A helical surface that mixes positive charges with greasy side chains sets a binder an awkward chemical problem. Arginine and lysine give up their water reluctantly, while the leucines and isoleucines next door are best shielded from it, and one small set of loops has to accommodate both. Such a surface is found on the target here, a DUF2594 family protein from Erwiniaceae, and the binder was a nanobody of 116 residues. All the structures and binding changes below were computed, and none was observed in an experiment.

The target sequence, which may be one domain of the protein: MSSAITTAQDVESLSKEVTCMKMLLACMLKSMGQVDAGKAILRMERQLSSLEEGEDKTQFTALLQQIKAAYLA

The starting nanobody: QVQLQESGGGLVQAGGSLRLSCVASGRIDSIWEMVWFRQAPGKERKFVAAIEDGETYYAESVKGRFTISRDNAKNTVHLQMNSLKPEDTAVYYCHSAHYYTLVEYWGKGTQVTVSS

Residues are numbered sequentially along each chain, without an antibody numbering scheme. In the starting model, the binder's Glu33 in CDR1 and Glu52 and Asp53 in CDR2 formed salt bridges to a basic stretch of the target made up of Lys39, Arg43 and Arg46. CDR3 lay against the target's Gln34, Val35, Ile41, Leu42 and their neighbours. Each trial was made from the best design so far and compared with it.

The first trial changed the binder's Tyr100, in CDR3, to Glu. In silico, affinity was about on par with the starting design. Tyrosine had rested against the target's Gln34, while glutamate touched both Gln34 and Val35, and the binder's Leu102 picked up the target's Gly38. The aromatic ring therefore seemed dispensable, but the acid offered no clear advantage and was not kept.

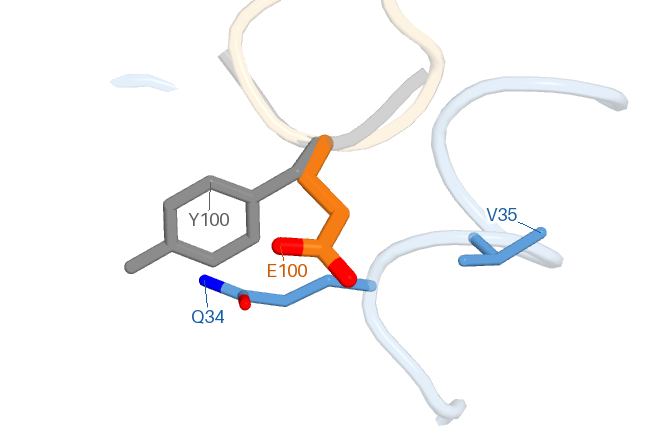
Tyr100 to Glu beside the target's Gln34 and Val35, with the old side chain in gray, the new one in orange and target residues in blue. Each close-up shows one of several predicted models, with close polar atoms joined by dashes; the text counts only contacts that most of the models share.

The next trial combined Glu33 to Val with Tyr100 to Arg. If both edits were made, binding would probably improve. Glu33 had lain against the target's Leu42 and formed a salt bridge with Arg46, whereas valine only grazed them. Arg100 kept the contact with Gln34, and the binder's Leu102 again reached Gly38. Removing a charge from beside a leucine may have been worth the lost salt bridge, but neither edit was tested alone, so the credit belongs to the pair. Both were carried forward.

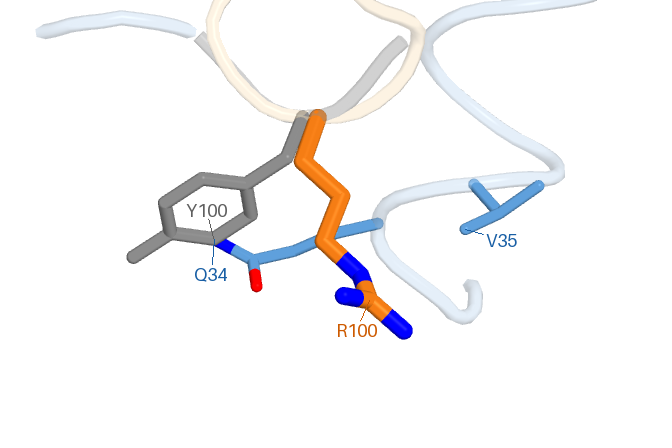
Tyr100 to Arg, shown with the target's Gln34 and Val35.

Thr101 to Tyr followed, also in CDR3. This sequence was predicted to bind the target far more loosely. Threonine had only brushed the target's Leu72, and with tyrosine the binder could not be placed reliably. The large ring may have disturbed the loop, though the contacts do not reveal a cause. Thr101 stayed.

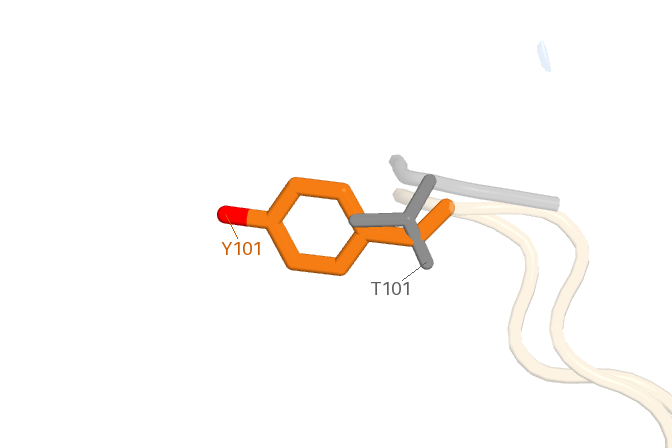
Thr101 to Tyr, with no target residue near enough to be drawn.

In CDR2, Asp53 was changed to Ile. Computed affinity fell far below that of the best design so far. Aspartate had formed a salt bridge with the target's Lys39, and the variant had no dependable bound structure. Isoleucine has nothing to offer a lysine's charged tip, which plausibly explains the loss. The aspartate was retained.

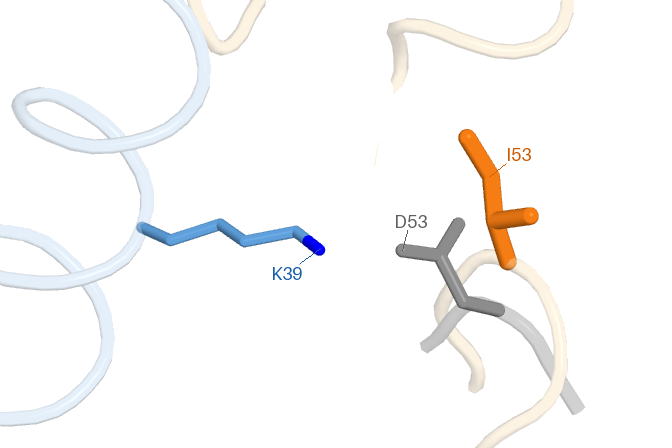
Asp53 to Ile, shown with the target's Lys39.

Then came Ile31 to Asp, in CDR1. With this edit, binding would be expected to improve. Neither residue made a lasting contact with the target, so direct interactions do not explain the gain. An extra negative charge might be attracted to the basic site from a distance, or aspartate might suit the loop better. Asp31 joined Val33 and Arg100 in the best design so far.

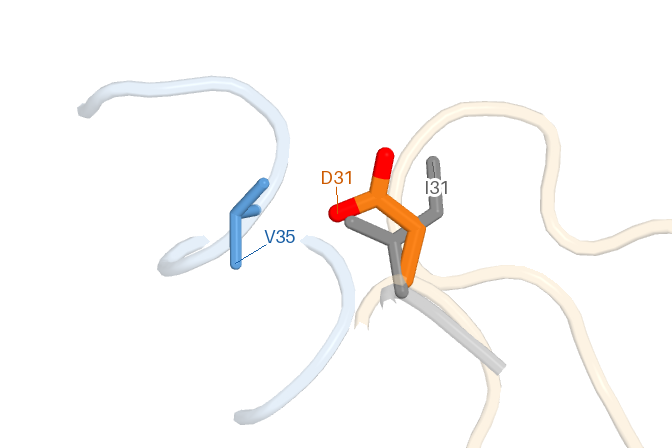
Ile31 to Asp, shown with the target's Val35.

The binder's Val33 was next changed to Tyr. The tyrosine version was predicted to bind much more weakly. Valine had sat just within reach of the target's Leu42 and Arg46, and the variant yielded no convincing complex. A light contact need not mean there is room to spare: this spot had accommodated glutamate and valine, but perhaps could not take a rigid ring. Val33 remained.

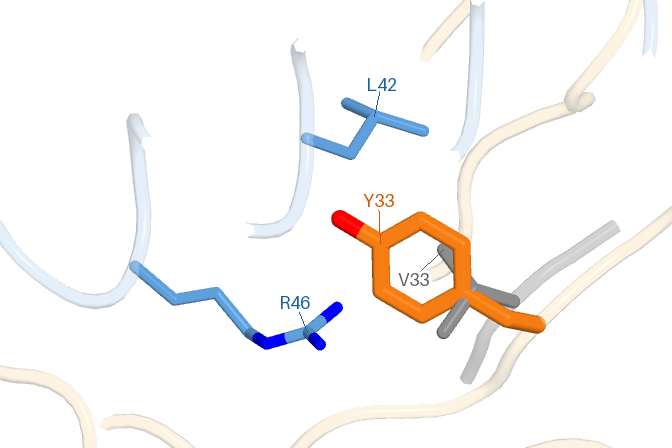
Val33 to Tyr, shown with the target's Leu42 and Arg46.

Back in CDR3, Tyr99 was changed to Asp. Modelled affinity declined sharply. Tyrosine had lain across the target's Val35 and Lys39, and without it the binding arrangement became uncertain. An acid near a lysine can look attractive, but aspartate is short and probably could not replace the ring's broad contact with the helix. The edit was discarded.

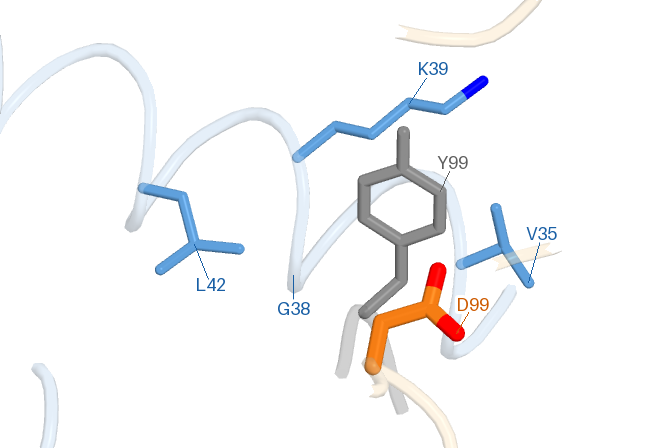
Tyr99 to Asp, with the variant laid onto the earlier design's pose beside the target's Val35, Gly38, Lys39 and Leu42.

Another trial paired Glu52 to Asp with Leu102 to Ala. Together, these would probably compromise binding severely. Glu52 had bridged the target's Arg43 and Arg46 and touched Lys39, while Leu102 had nestled among Gly38, Ile41, Leu42, Lys68 and Leu72. No reliable complex emerged. Both edits shorten a side chain, so the acid may have fallen short of its partners, the alanine may have left a cavity, or both. Neither was kept.

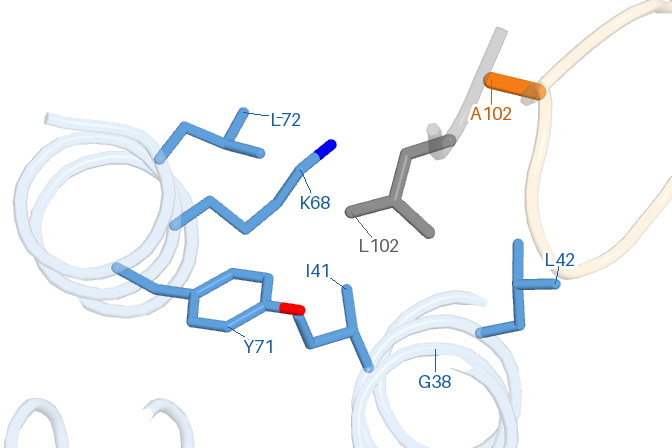
Leu102 to Ala, shown with the target's Gly38, Ile41, Leu42, Lys68, Tyr71 and Leu72.

The binder's own Val35, in CDR1, was changed to Ile. The resulting sequence bound more loosely in the model. Both side chains pressed against the target's Arg46, so the extra carbon brought no new partner. It may have crowded the arginine, which also lay against the binder's Phe47 and Ala50 in the starting model. Valine was retained.

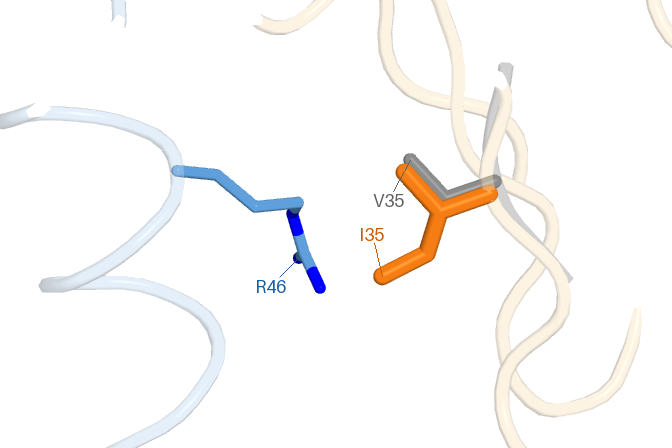
The binder's Val35 to Ile, shown with the target's Arg46.

Ala97 to Pro came next, at the base of CDR3. Its computed affinity dropped steeply. Alanine had fitted against the target's Leu42, and the proline variant had no trustworthy placement. Proline restricts the backbone and removes a hydrogen bond donor, so it may have distorted the start of the loop. Ala97 stayed.

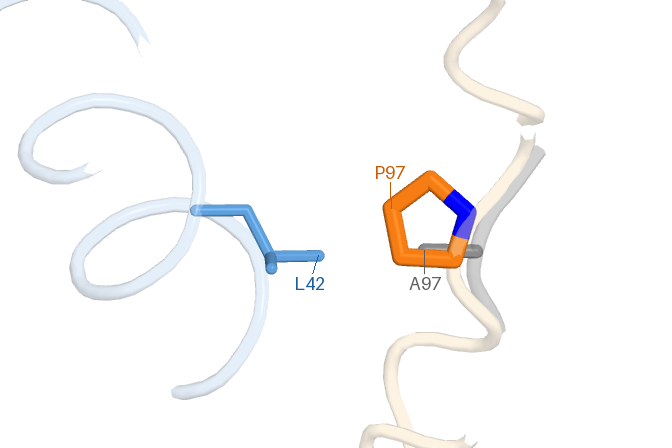
Ala97 to Pro, shown with the target's Leu42.

Tyr99 to Leu was then tried together with Arg100 to Asp. Binding would probably be badly impaired by this pair. Tyr99 had covered the target's Val35 and Lys39, and Arg100 had touched Gln34 and Val35, but the variant's contacts could not be established. Since position 100 had earlier tolerated glutamate, the missing ring at 99 is the likelier culprit, though this trial could not separate the two. Both edits were dropped.

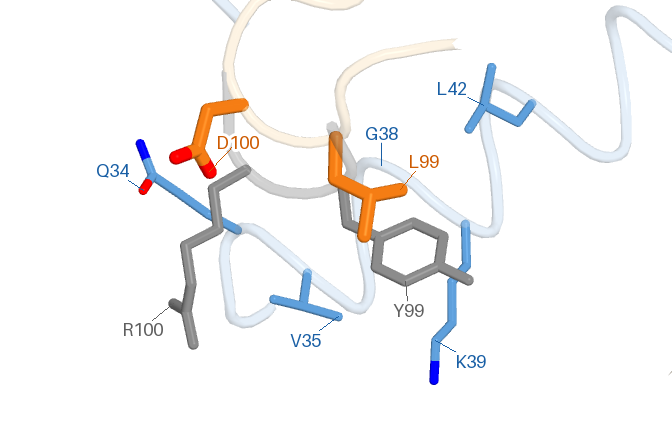
Tyr99 to Leu and Arg100 to Asp, shown with the target's Gln34, Val35, Gly38, Lys39 and Leu42.

The following trial changed Leu102 to Phe. This sequence was predicted to bind the target more tightly. Phenylalanine kept leucine's contacts with the target's Gly38, Ile41, Leu42, Lys68 and Leu72, and also reached Tyr71, which leucine had touched at the start but no longer did. The larger, flat side chain probably filled this mostly nonpolar patch more completely.

Other binder residues adjusted too. Tyr57 gained a hydrogen bond to the target's Arg43, Tyr99 reached Gly38, Arg100 exchanged its packing against Gln34 for a hydrogen bond, and Glu52 lost touch with Lys39. Phe102 was carried forward.

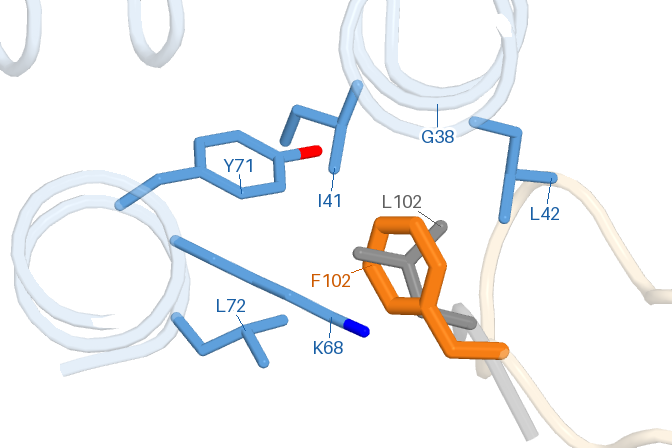
Leu102 to Phe, shown with the target's Gly38, Ile41, Leu42, Lys68, Tyr71 and Leu72.

Tyr99 to Phe removed a single hydroxyl group. In silico, affinity declined relative to the best design so far. Both rings lay against the target's Val35, Gly38, Lys39 and Leu42, and the binder's Glu55 even gained a salt bridge with Arg43. No hydrogen bond to the target had been seen for the hydroxyl, so the contacts leave this loss unexplained. Tyrosine was kept.

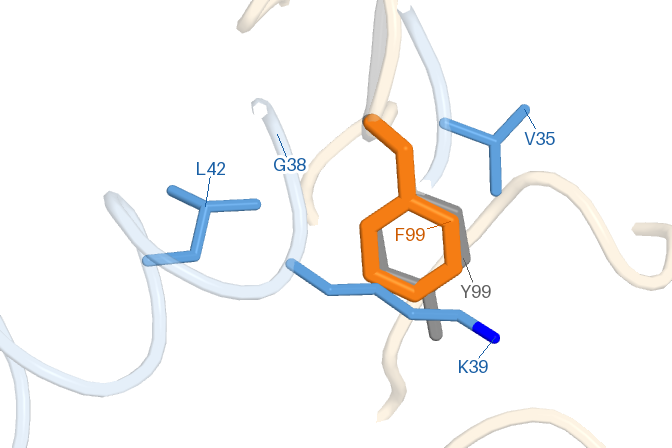
Tyr99 to Phe, shown with the target's Val35, Gly38, Lys39 and Leu42.

Tyr99 to Arg was combined with Phe102 to Tyr. If these edits were made, binding would likely suffer greatly. The original rings had between them covered the target from Val35 to Leu42, along with Lys68, Tyr71 and Leu72, and the variant could not be positioned with confidence. Arginine would bring a positive charge near Lys39, and tyrosine would push a hydroxyl into a greasy patch. Either could be responsible, and neither was adopted.

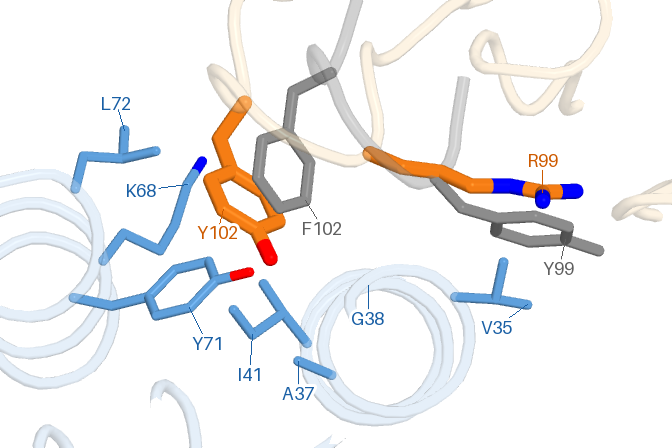
Phe102 to Tyr and Tyr99 to Arg, shown with target residues including Val35, Gly38, Ile41, Lys68, Tyr71 and Leu72.

Tyr99 was also changed to Val. The valine variant was modelled as binding more loosely. It still touched the target's Val35 and Gly38 but no longer reached Lys39 or Leu42. The binder's Arg100 shifted its packing from Val35 to Gln34, and Glu55 paired with Arg43. Reduced coverage of the helix probably contributed, although the phenylalanine result suggested that coverage was not all tyrosine supplied. Tyr99 stayed.

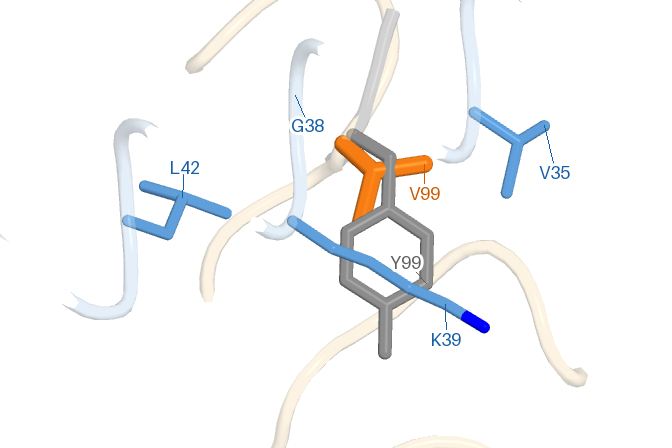
Tyr99 to Val, shown with the target's Val35, Gly38, Lys39 and Leu42.

Glu52 to Ile was tried alongside His98 to Tyr. Predicted affinity fell a long way. Isoleucine lay against the target's Arg43 and Arg46 but could not form glutamate's salt bridges to them, while position 98 only skimmed Leu42 with either side chain. The binder's Asp53 and Glu55 turned to Arg43, its Val35 lost Arg46, and its Glu44 moved away from the target's Glu53. The lost charge at 52 is the more plausible cause, though it was not tested alone. The pair was set aside.

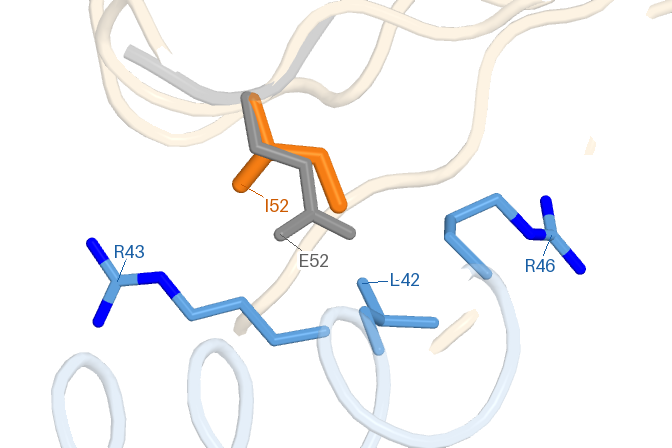
Glu52 to Ile, with the old binder laid onto the new pose beside the target's Leu42, Arg43 and Arg46.

The binder's Val35 was changed to Gln. This edit would probably weaken binding. Glutamine kept the packing against the target's Arg46 and added a hydrogen bond to it, while the binder's Arg100 regained packing against Gln34. A new hydrogen bond need not repay the cost of taking a polar group out of water. Since isoleucine had also fared worse, the simplest inference is that this position suits a compact side chain. Valine stayed.

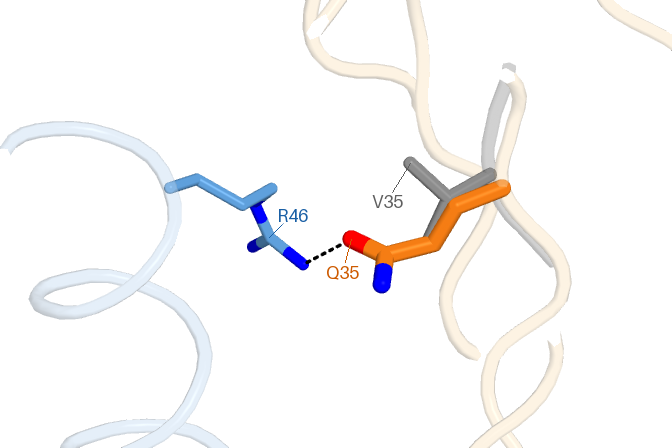
The binder's Val35 to Gln, shown with the target's Arg46.

The best design overall carried Ile31 to Asp, Glu33 to Val, Tyr100 to Arg and Leu102 to Phe. It was predicted to bind far better than the starting nanobody, with moderate confidence in the modelled interface.

Its sequence: QVQLQESGGGLVQAGGSLRLSCVASGRIDSDWVMVWFRQAPGKERKFVAAIEDGETYYAESVKGRFTISRDNAKNTVHLQMNSLKPEDTAVYYCHSAHYRTFVEYWGKGTQVTVSS

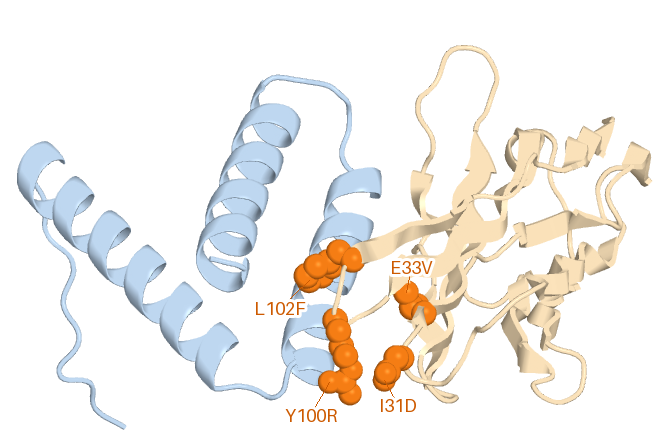
The final complex, with the target in pale blue, the binder in pale orange and side chains that differ from the start as orange spheres.

Against this target, the predictions favor acids facing the basic stretch and aromatic rings on the neighbouring nonpolar surface. On the binder, that means Glu52 for the target's Arg43 and Arg46, and Asp53 for Lys39. It also means Phe102 in the patch around Ile41, Leu42, Tyr71 and Leu72, and Tyr99 along the helix from Val35 to Leu42, where even phenylalanine fell short.

Around these, the models favor compact binder residues near the target's Leu42 and Arg46, namely Val33, Val35 and Ala97. Asp31 helped without a steady contact, and position 100 was more tolerant, with arginine ending up hydrogen bonded to Gln34. Further support came from the binder's Tyr57 at Arg43, Phe47 and Ala50 at Arg46, and Glu44 at Lys57, though none of these was edited. The predictions argue against tyrosine at 33 or 101, larger side chains at 35, proline at 97, replacing Tyr99, and trading the CDR2 acids at 52 and 53 for hydrophobic residues.